The binder covers a mostly helical surface of a PTS EIIA type-4 domain-containing protein from unclassified Candidatus Riflebacteria, where nonpolar side chains lie beside both acidic and basic ones. It is a 67-residue minibinder that approaches mainly with its second helix and its C-terminal loop. All structures here are models, and every effect on binding comes from calculation rather than experiment.

Target sequence: MVGIVVITHGMLSEQMLATASLIMGAPENVHAVTFTARDSLDDLRKNAGTAIEPYLNEGCLVLTDIMGGSATNICVEFMKNEKVEVITGVNLPMLLDAIGRREVAEIKELARKVQESGCKSIINLKEFFEKRAAKKA

Starting binder sequence: MSEPDRELRRLIREFRRAVDRGEQAAIYRIAYEIYKLIRNNPNISKKVLKEAKRAFKDGDYDLYDNF

Modelled complex:
């Protein structure tokens, strides 16, 4: 099974995983890696490597918080493996989509579709309702 | 129609309802149930699989290439 690893500054990864579990059930092979004030950069690399390593043969989707941050930058070494895909700017829909879609998609297609889903999930709510009102009119 | 075919059609109706309402959490949860049902039931009819693919495409949830 393709593994999913969420790597973020602070506790964001753990909270996203907890929230996804409320919606999707308790999915297996989904891991959170935190980067707190007590962690060194070497701690972050070690913890990320430990989380990713079991999935190097079947594939690992890594979701990070922000481009240019430490959580993303340490992933450069792991993405040299063609079975590791890294997508930045994680949001809850990306994680939810990844949990479901990995049942039927291999790692490269999974990464492409999850990125697309993440972008498509961002809705200006005012525009959404304006379009619905105009369509009914 | 087989029991898995009937269950998939029920999930498709719920998926379409969630899309109409913009309920993204429900969209992803129902899609996950659909994926598991298809994976666990390889004998689902091609007709009903096509209905699921059409529902995903109509909802702009582009999943038809995954099954």

Each mutant is built on, and compared with, the best design so far, called the reference. Mutations are always in the binder, and the partners a binder residue touches are always in the target.

R39E+D62Y+L63E changes Arg39, which forms a salt bridge from the second helix to target Glu103, and two loop residues: Asp62, near target Glu116, and Leu63, which grazes Arg101. Predicted binding is greatly reduced, and no reliable binding mode emerges. Facing Glu103 with another acid is a plausible cause, though the loop mutations may contribute.

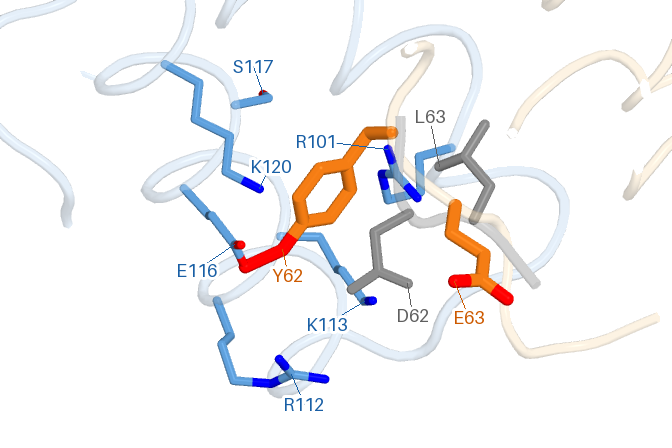
D62Y and L63E near target Arg101, Lys113 and Glu116, with old side chains gray, new ones orange and target residues blue. Throughout, dashed lines are the polar contacts of just the one model drawn; the text goes by what most predictions agree on, which may be fewer bonds.

R39K alone exchanges the arginine paired with target Glu103 for another base. It is predicted to be neutral. Lys39 only brushes Glu103 and the binder shifts: its Tyr32 gains a hydrogen bond to Glu103 and its Tyr64 meets Val104, while some packing by Tyr32 and Tyr35 is lost. Gains and losses seem to cancel.

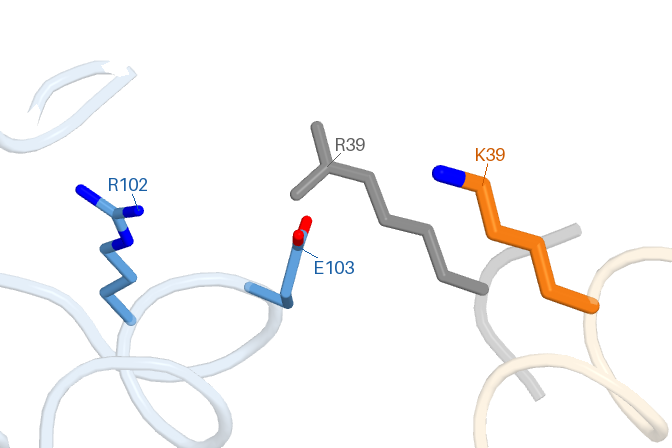
R39K beside target Arg102 and Glu103.

A25S+Y28G+Y35F+L63K alters Leu63 and three second-helix residues: Ala25 rests on target Ile23, Tyr28 on Pro93, Leu96 and Asp97, and Tyr35 on Gly100, Arg101, Glu103 and Val104. The calculation strongly disfavors this mutant and cannot place it with confidence. Glycine removes a broad packing surface and tends to destabilize helices, making Y28G the leading suspect.

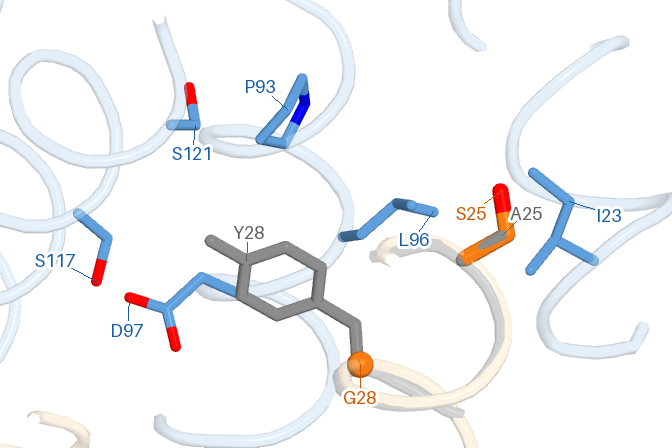
Y28G and A25S overlaid on the reference pose, near target Ile23, Pro93, Leu96 and Asp97.

In R21E+R29M+Y32F+Y61W, Arg21 starts out grazing target Arg132, Arg29 lies against Ile23, Tyr32 covers Met24, Ile99, Gly100 and Glu103, and Tyr61 has no stable partner. The combination is predicted to be highly deleterious. Without a trustworthy model of the complex, the contacts cannot explain why.

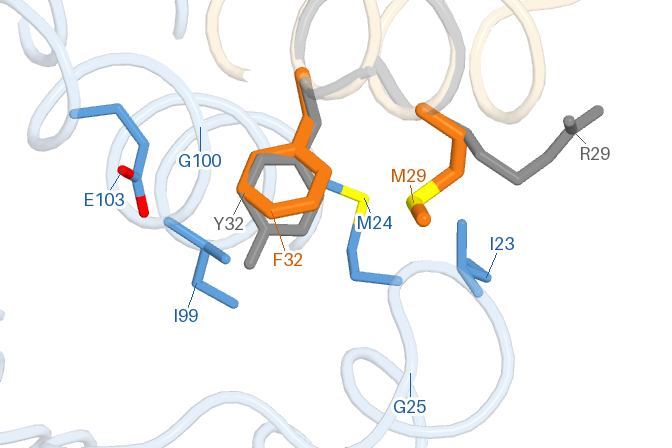
Y32F and R29M overlaid on the reference pose, near target Ile23, Met24, Ile99 and Glu103.

L63G removes the loop side chain that lightly touches target Arg101. Predicted binding is improved, and this mutant becomes the reference. The backbone of neighboring Asp62 now hydrogen-bonds to Arg101, although binder Asp20 and Gln24 lose their hydrogen bonds and Arg29 its packing on Ile23. Glycine's flexibility probably lets the loop settle against the target.

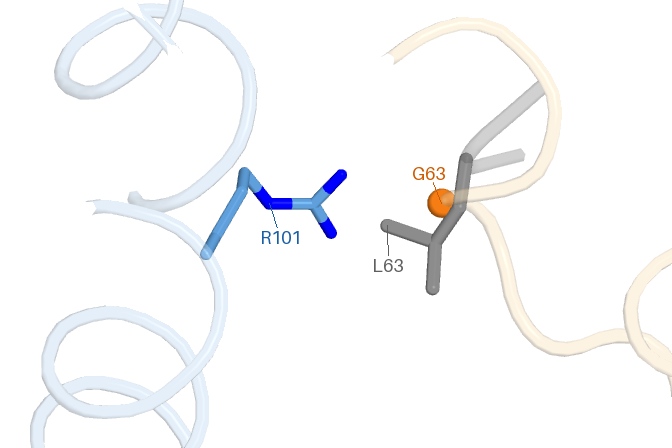
L63G beside target Arg101.

G22I adds a side chain in the loop before the second helix, where Gly22 has no lasting contact. The mutation is predicted to be harmless but no help, and is not kept. Ile22 reaches target Phe128, a natural nonpolar partner, and binder Tyr61 gains a hydrogen bond to Asp97, yet neither brings a clear benefit.

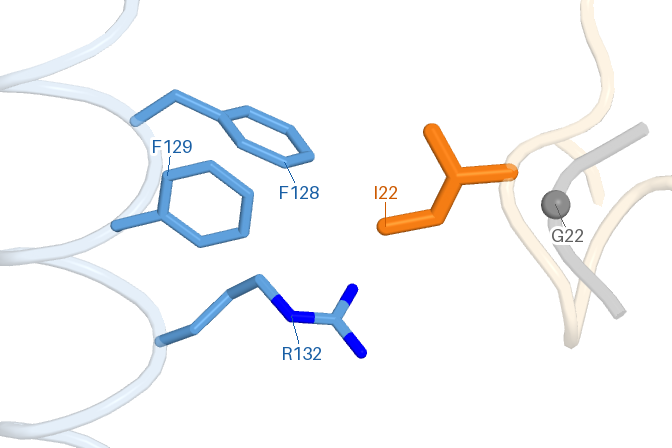
G22I near target Phe128, Phe129 and Arg132.

Y28N+Y35V+K36E+R39Y replaces two tyrosines that lie across the target helix running through Leu96 and Gly100, along with Lys36 and Arg39, both against Glu103. It underperforms badly in silico, with no dependable pose. Losing aromatic packing while turning Glu103's surroundings from positive to negative could account for this.

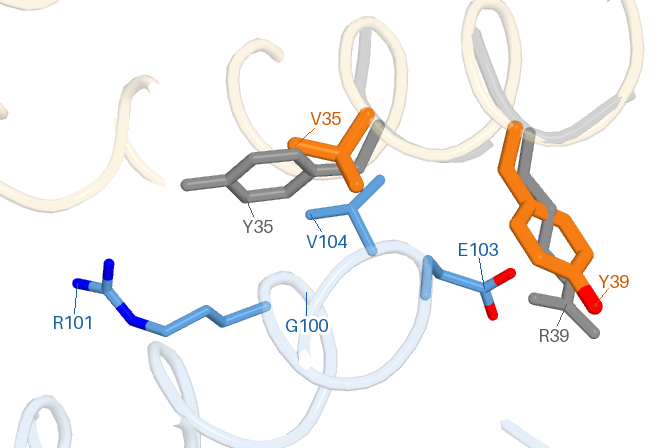
Y35V and R39Y overlaid on the reference pose, near target Gly100, Arg101, Glu103 and Val104.

N66V acts near the binder's C-terminus, where Asn66 hydrogen-bonds to target Arg101 and packs against it and Val104. Predicted binding is essentially unchanged, so the reference stays. Valine keeps only the nonpolar contact with Val104. Binder Asp20 and Gln24 recover their hydrogen bonds, perhaps offsetting the one given up.

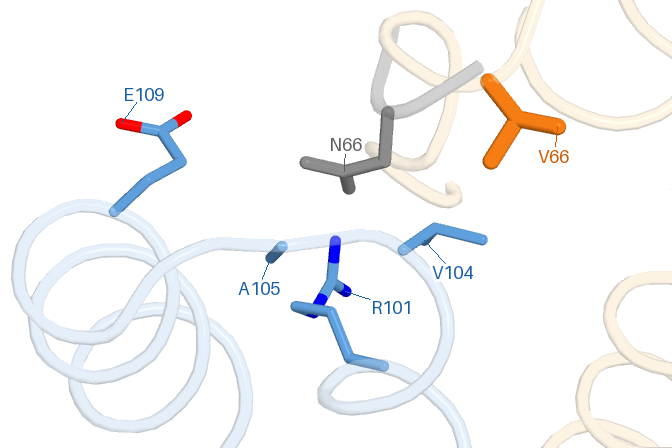
N66V near target Arg101, Val104 and Glu109.

Y28E+Y32F+Y35K+D62E changes all three interface tyrosines of the second helix, plus Asp62, which now pairs with target Lys113 as well as bonding to Arg101. The mutant is predicted to be very harmful and has no convincing docked arrangement. Glu28 would put a charge against nonpolar Pro93 and Leu96, next to acidic Asp97, and Lys35 would approach Arg101, so either could be at fault.

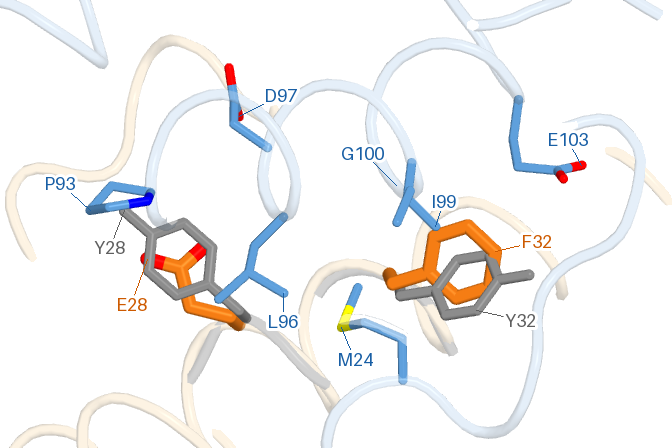
Y28E and Y32F overlaid on the reference pose, near target Met24, Pro93, Leu96 and Asp97.

G22I+R39K+D62E+Y64S alters Gly22 and Tyr64, neither steadily engaged, and the residues forming salt bridges with target Glu103 and Lys113. The calculation favors it, and all four mutations enter the reference. Lys39 and Glu62 preserve the salt bridges, Ile22 meets Phe128, and Ser64 sits lightly against Arg101, Val104, Ala105 and Glu109. Binder Tyr61 again bonds to Asp97. G22I and R39K each looked neutral alone, so the gain may come from a better-fitting C-terminal loop or from the combination.

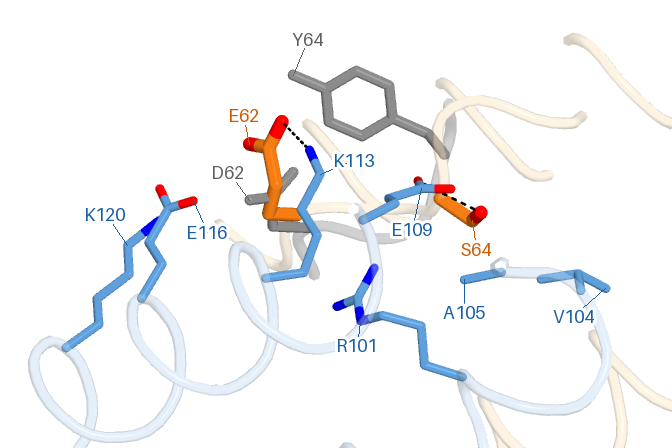
D62E and Y64S near target Arg101, Val104, Glu109 and Lys113.

Y32K puts lysine in place of the ring covering target Met24, Ile99, Gly100 and Glu103. Predicted binding is reduced. Lys32 hydrogen-bonds to the Met24 backbone and retains most of the packing, but no longer touches Glu103. In this setting, the new bond apparently does not make up for the ring.

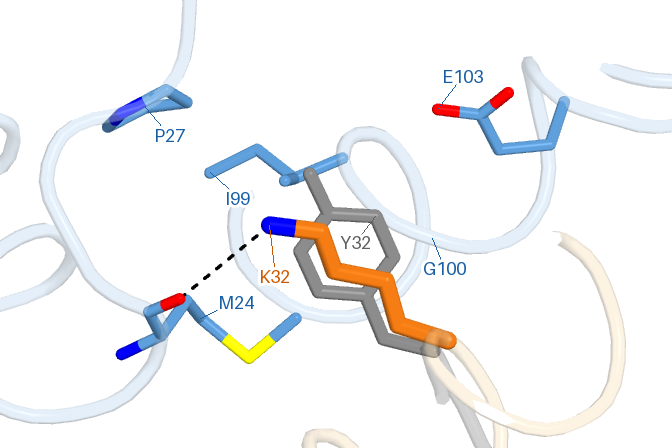
Y32K among target Met24, Ile99, Gly100 and Glu103.

Y28Q+Y32F+D60M involves the tyrosines on target Leu96 and Met24, and Asp60, a loop residue that forms a salt bridge with Lys120. It is heavily disfavored by the calculation, and its placement is uncertain. Loss of the Tyr28 ring or of the charge pair may be responsible. Y32F recurs in mutants that cannot be placed, but never appears alone.

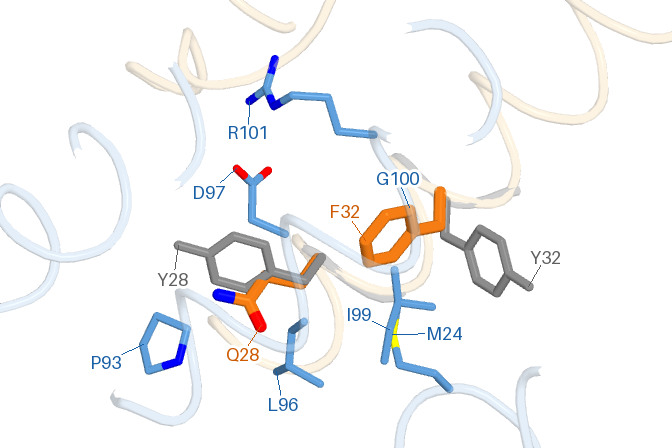
Y32F and Y28Q overlaid on the reference pose, near target Met24, Pro93, Leu96 and Ile99.

E33F+N66V changes Glu33, a second-helix residue with no regular partner, and Asn66, now only skimming target Val104, Ala105 and Glu109. The pair is predicted to be beneficial and is carried forward. Val66 packs on Val104 and the backbone of binder Asp60 gains a hydrogen bond to Lys120, while Phe33 stays out of contact. Valine may suit better now that Asn66 has no hydrogen bond to give up, though an indirect effect of Phe33 is also possible.

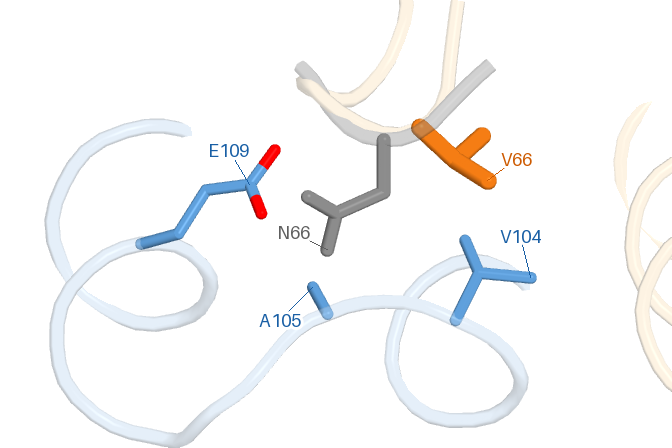
N66V near target Val104, Ala105 and Glu109.

R29Y+Y35N+Y61Q+E62W replaces Arg29, at the edge of target Ile23 and Met24; Tyr35, on Gly100, Arg101 and Val104; Tyr61, hydrogen-bonded to Asp97 and Arg101; and Glu62, paired with Lys113. Predicted binding is sharply reduced, and no credible pose remains. The mutant likely removes too much support from helix and loop at once.

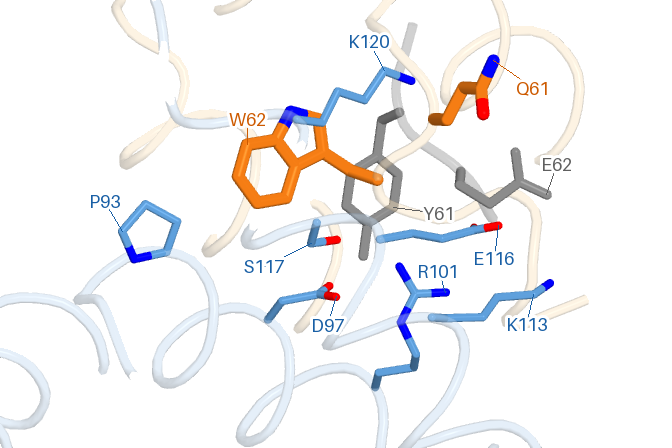
E62W and Y61Q overlaid on the reference pose, near target Asp97, Arg101 and Lys113.

I30V+Y35A+K36R+E62D changes Ile30, which has no steady target contact, along with Tyr35 on target Gly100, Arg101 and Val104, Lys36 on Glu103, and Glu62 at Lys113. This set is predicted to be severely deleterious. Asp62 keeps the glutamate's interactions, but Ala35 scarcely reaches Val104, Arg36 finds no partner, and binder Gly63 loses its backbone bond to Lys113. The missing Tyr35 ring is the likeliest cause, although it is not isolated.

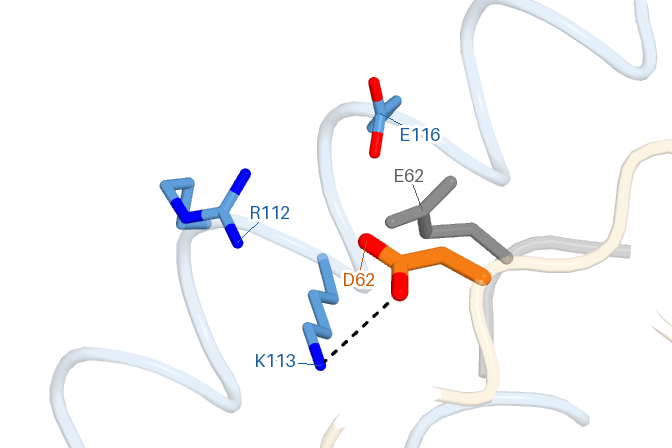
E62D near target Arg112, Lys113 and Glu116.

E23D+Y32K+K36R shortens binder Glu23, a loop residue without a stable contact, and replaces Tyr32 and Lys36, which both touch target Glu103. It outperforms the reference in silico and takes its place. Lys32 bonds to the Met24 backbone, Arg36 forms a salt bridge with Glu103, and Asp23 remains unengaged. Y32K was unfavorable alone, and Arg36 had no partner in the preceding mutant, which kept Tyr32. The two may therefore cooperate, with lysine leaving room for arginine at Glu103.

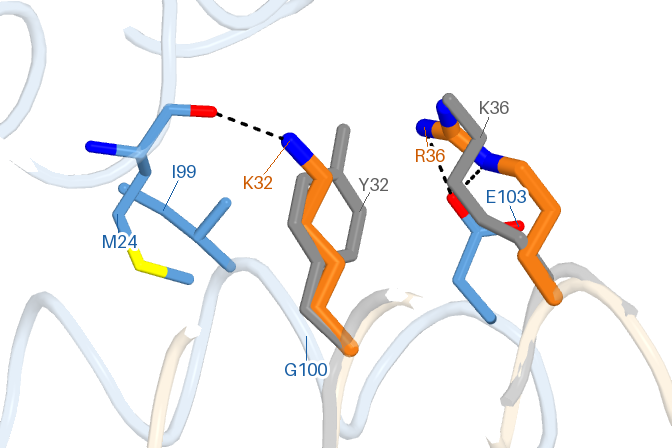
Y32K and K36R near target Met24, Gly100 and Glu103.

R36E+K39P+Y61W+D65L changes both bases paired with target Glu103, the tyrosine bonded to Asp97 and Arg101, and Asp65, which forms salt bridges with Arg112 and Lys113 and a backbone bond to Glu109. The mutant falls far behind in silico. Glu36 faces a like charge, Pro39 touches only Val104, and Trp61 and Leu65 disengage. Binder Asp60 also lets go of Lys120. Broad loss of charge pairing probably explains the result, and proline may disturb the helix too.

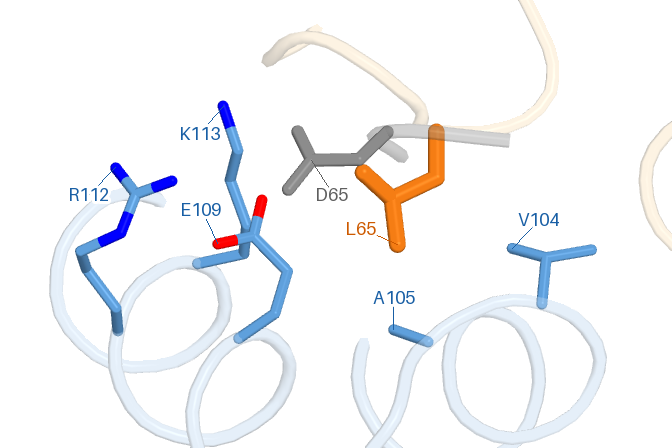
D65L near target Glu109, Arg112 and Lys113.

K32Y+S64G restores tyrosine where Lys32 bonds to the target Met24 backbone, and removes the side chain of Ser64, now hydrogen-bonded to Arg101 and Glu109. The calculation disfavors the pair by a wide margin. Tyr32 regains its packing, but Arg36 loses its salt bridge, consistent with competition for space at Glu103. Gly64 has no steady contact and binder Tyr61 loses its bond to Arg101, so a looser loop may share the blame.

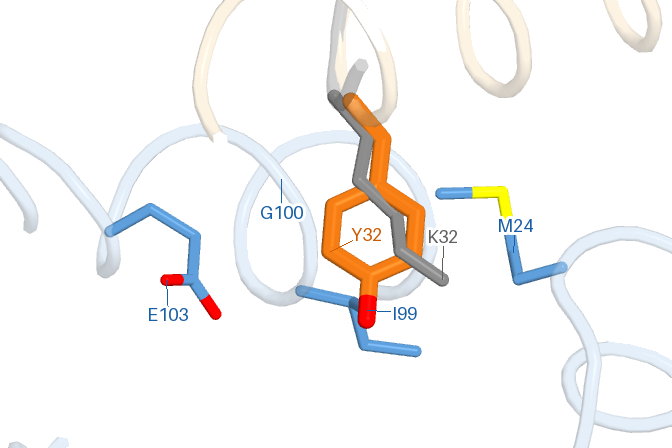
K32Y among target Met24, Ile99, Gly100 and Glu103.

A25Y+R36H+K39M enlarges the alanine against target Ile23 and replaces both salt-bridge partners of Glu103. It is predicted to be strongly harmful, leaving no well-defined pose. Tyrosine may be too bulky for the spot, and neither methionine nor a mostly uncharged histidine can be expected to match the lost positive charges.

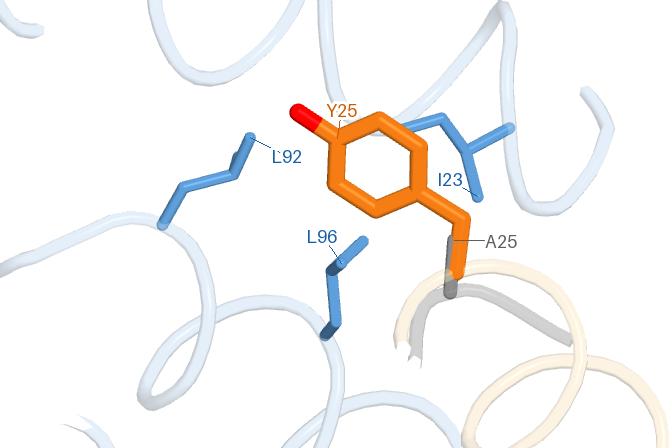
A25Y near target Ile23, Leu92 and Leu96.

The best design overall is the reference established by E23D+Y32K+K36R. Relative to the start it carries G22I+E23D+Y32K+E33F+K36R+R39K+D62E+L63G+Y64S+N66V. Its predicted binding is greatly improved, and its interface is modelled with confidence.

Final binder sequence: MSEPDRELRRLIREFRRAVDRIDQAAIYRIAKFIYRLIKNNPNISKKVLKEAKRAFKDGDYEGSDVF

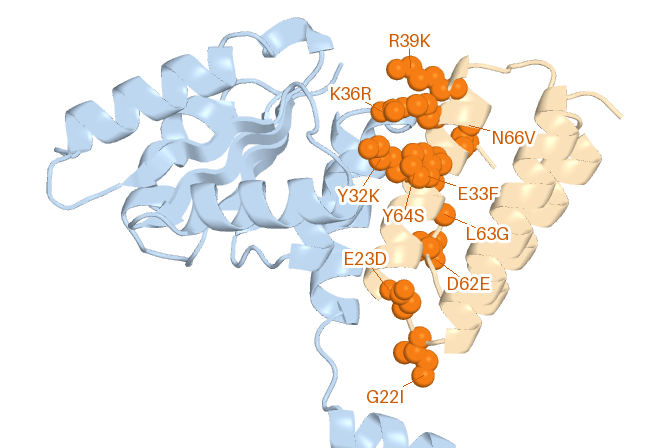
The final complex, with the target pale blue, the binder pale orange and side chains that differ from the start shown as orange spheres.

Against this target, the predictions favor a helix that lays aromatic rings on the surface: binder Tyr28 over Pro93, Leu96 and Asp97, and Tyr35 over Gly100, Arg101 and Val104, with small Ala25 against Ile23. Target Glu103 is best met by bases at binder positions 36 and 39. Lys32, reaching the Met24 backbone, is favored alongside Arg36, whereas tyrosine does better there alongside Lys36.

In the C-terminal loop, the predictions favor acids at positions 60, 62 and 65 facing target Lys120, Lys113 and Arg112, flexible glycine at 63, and hydrogen-bonding Tyr61 and Ser64 around Arg101. Nonpolar Ile22 and Val66 fit target Phe128 and Val104, though neither helps alone. The changes to avoid are loss of the rings at 28 and 35, acidic or neutral residues opposite Glu103, and removal of the loop's charges and hydrogen bonds. These cautions come from mutants with several mutations each, so the share due to any single position remains uncertain.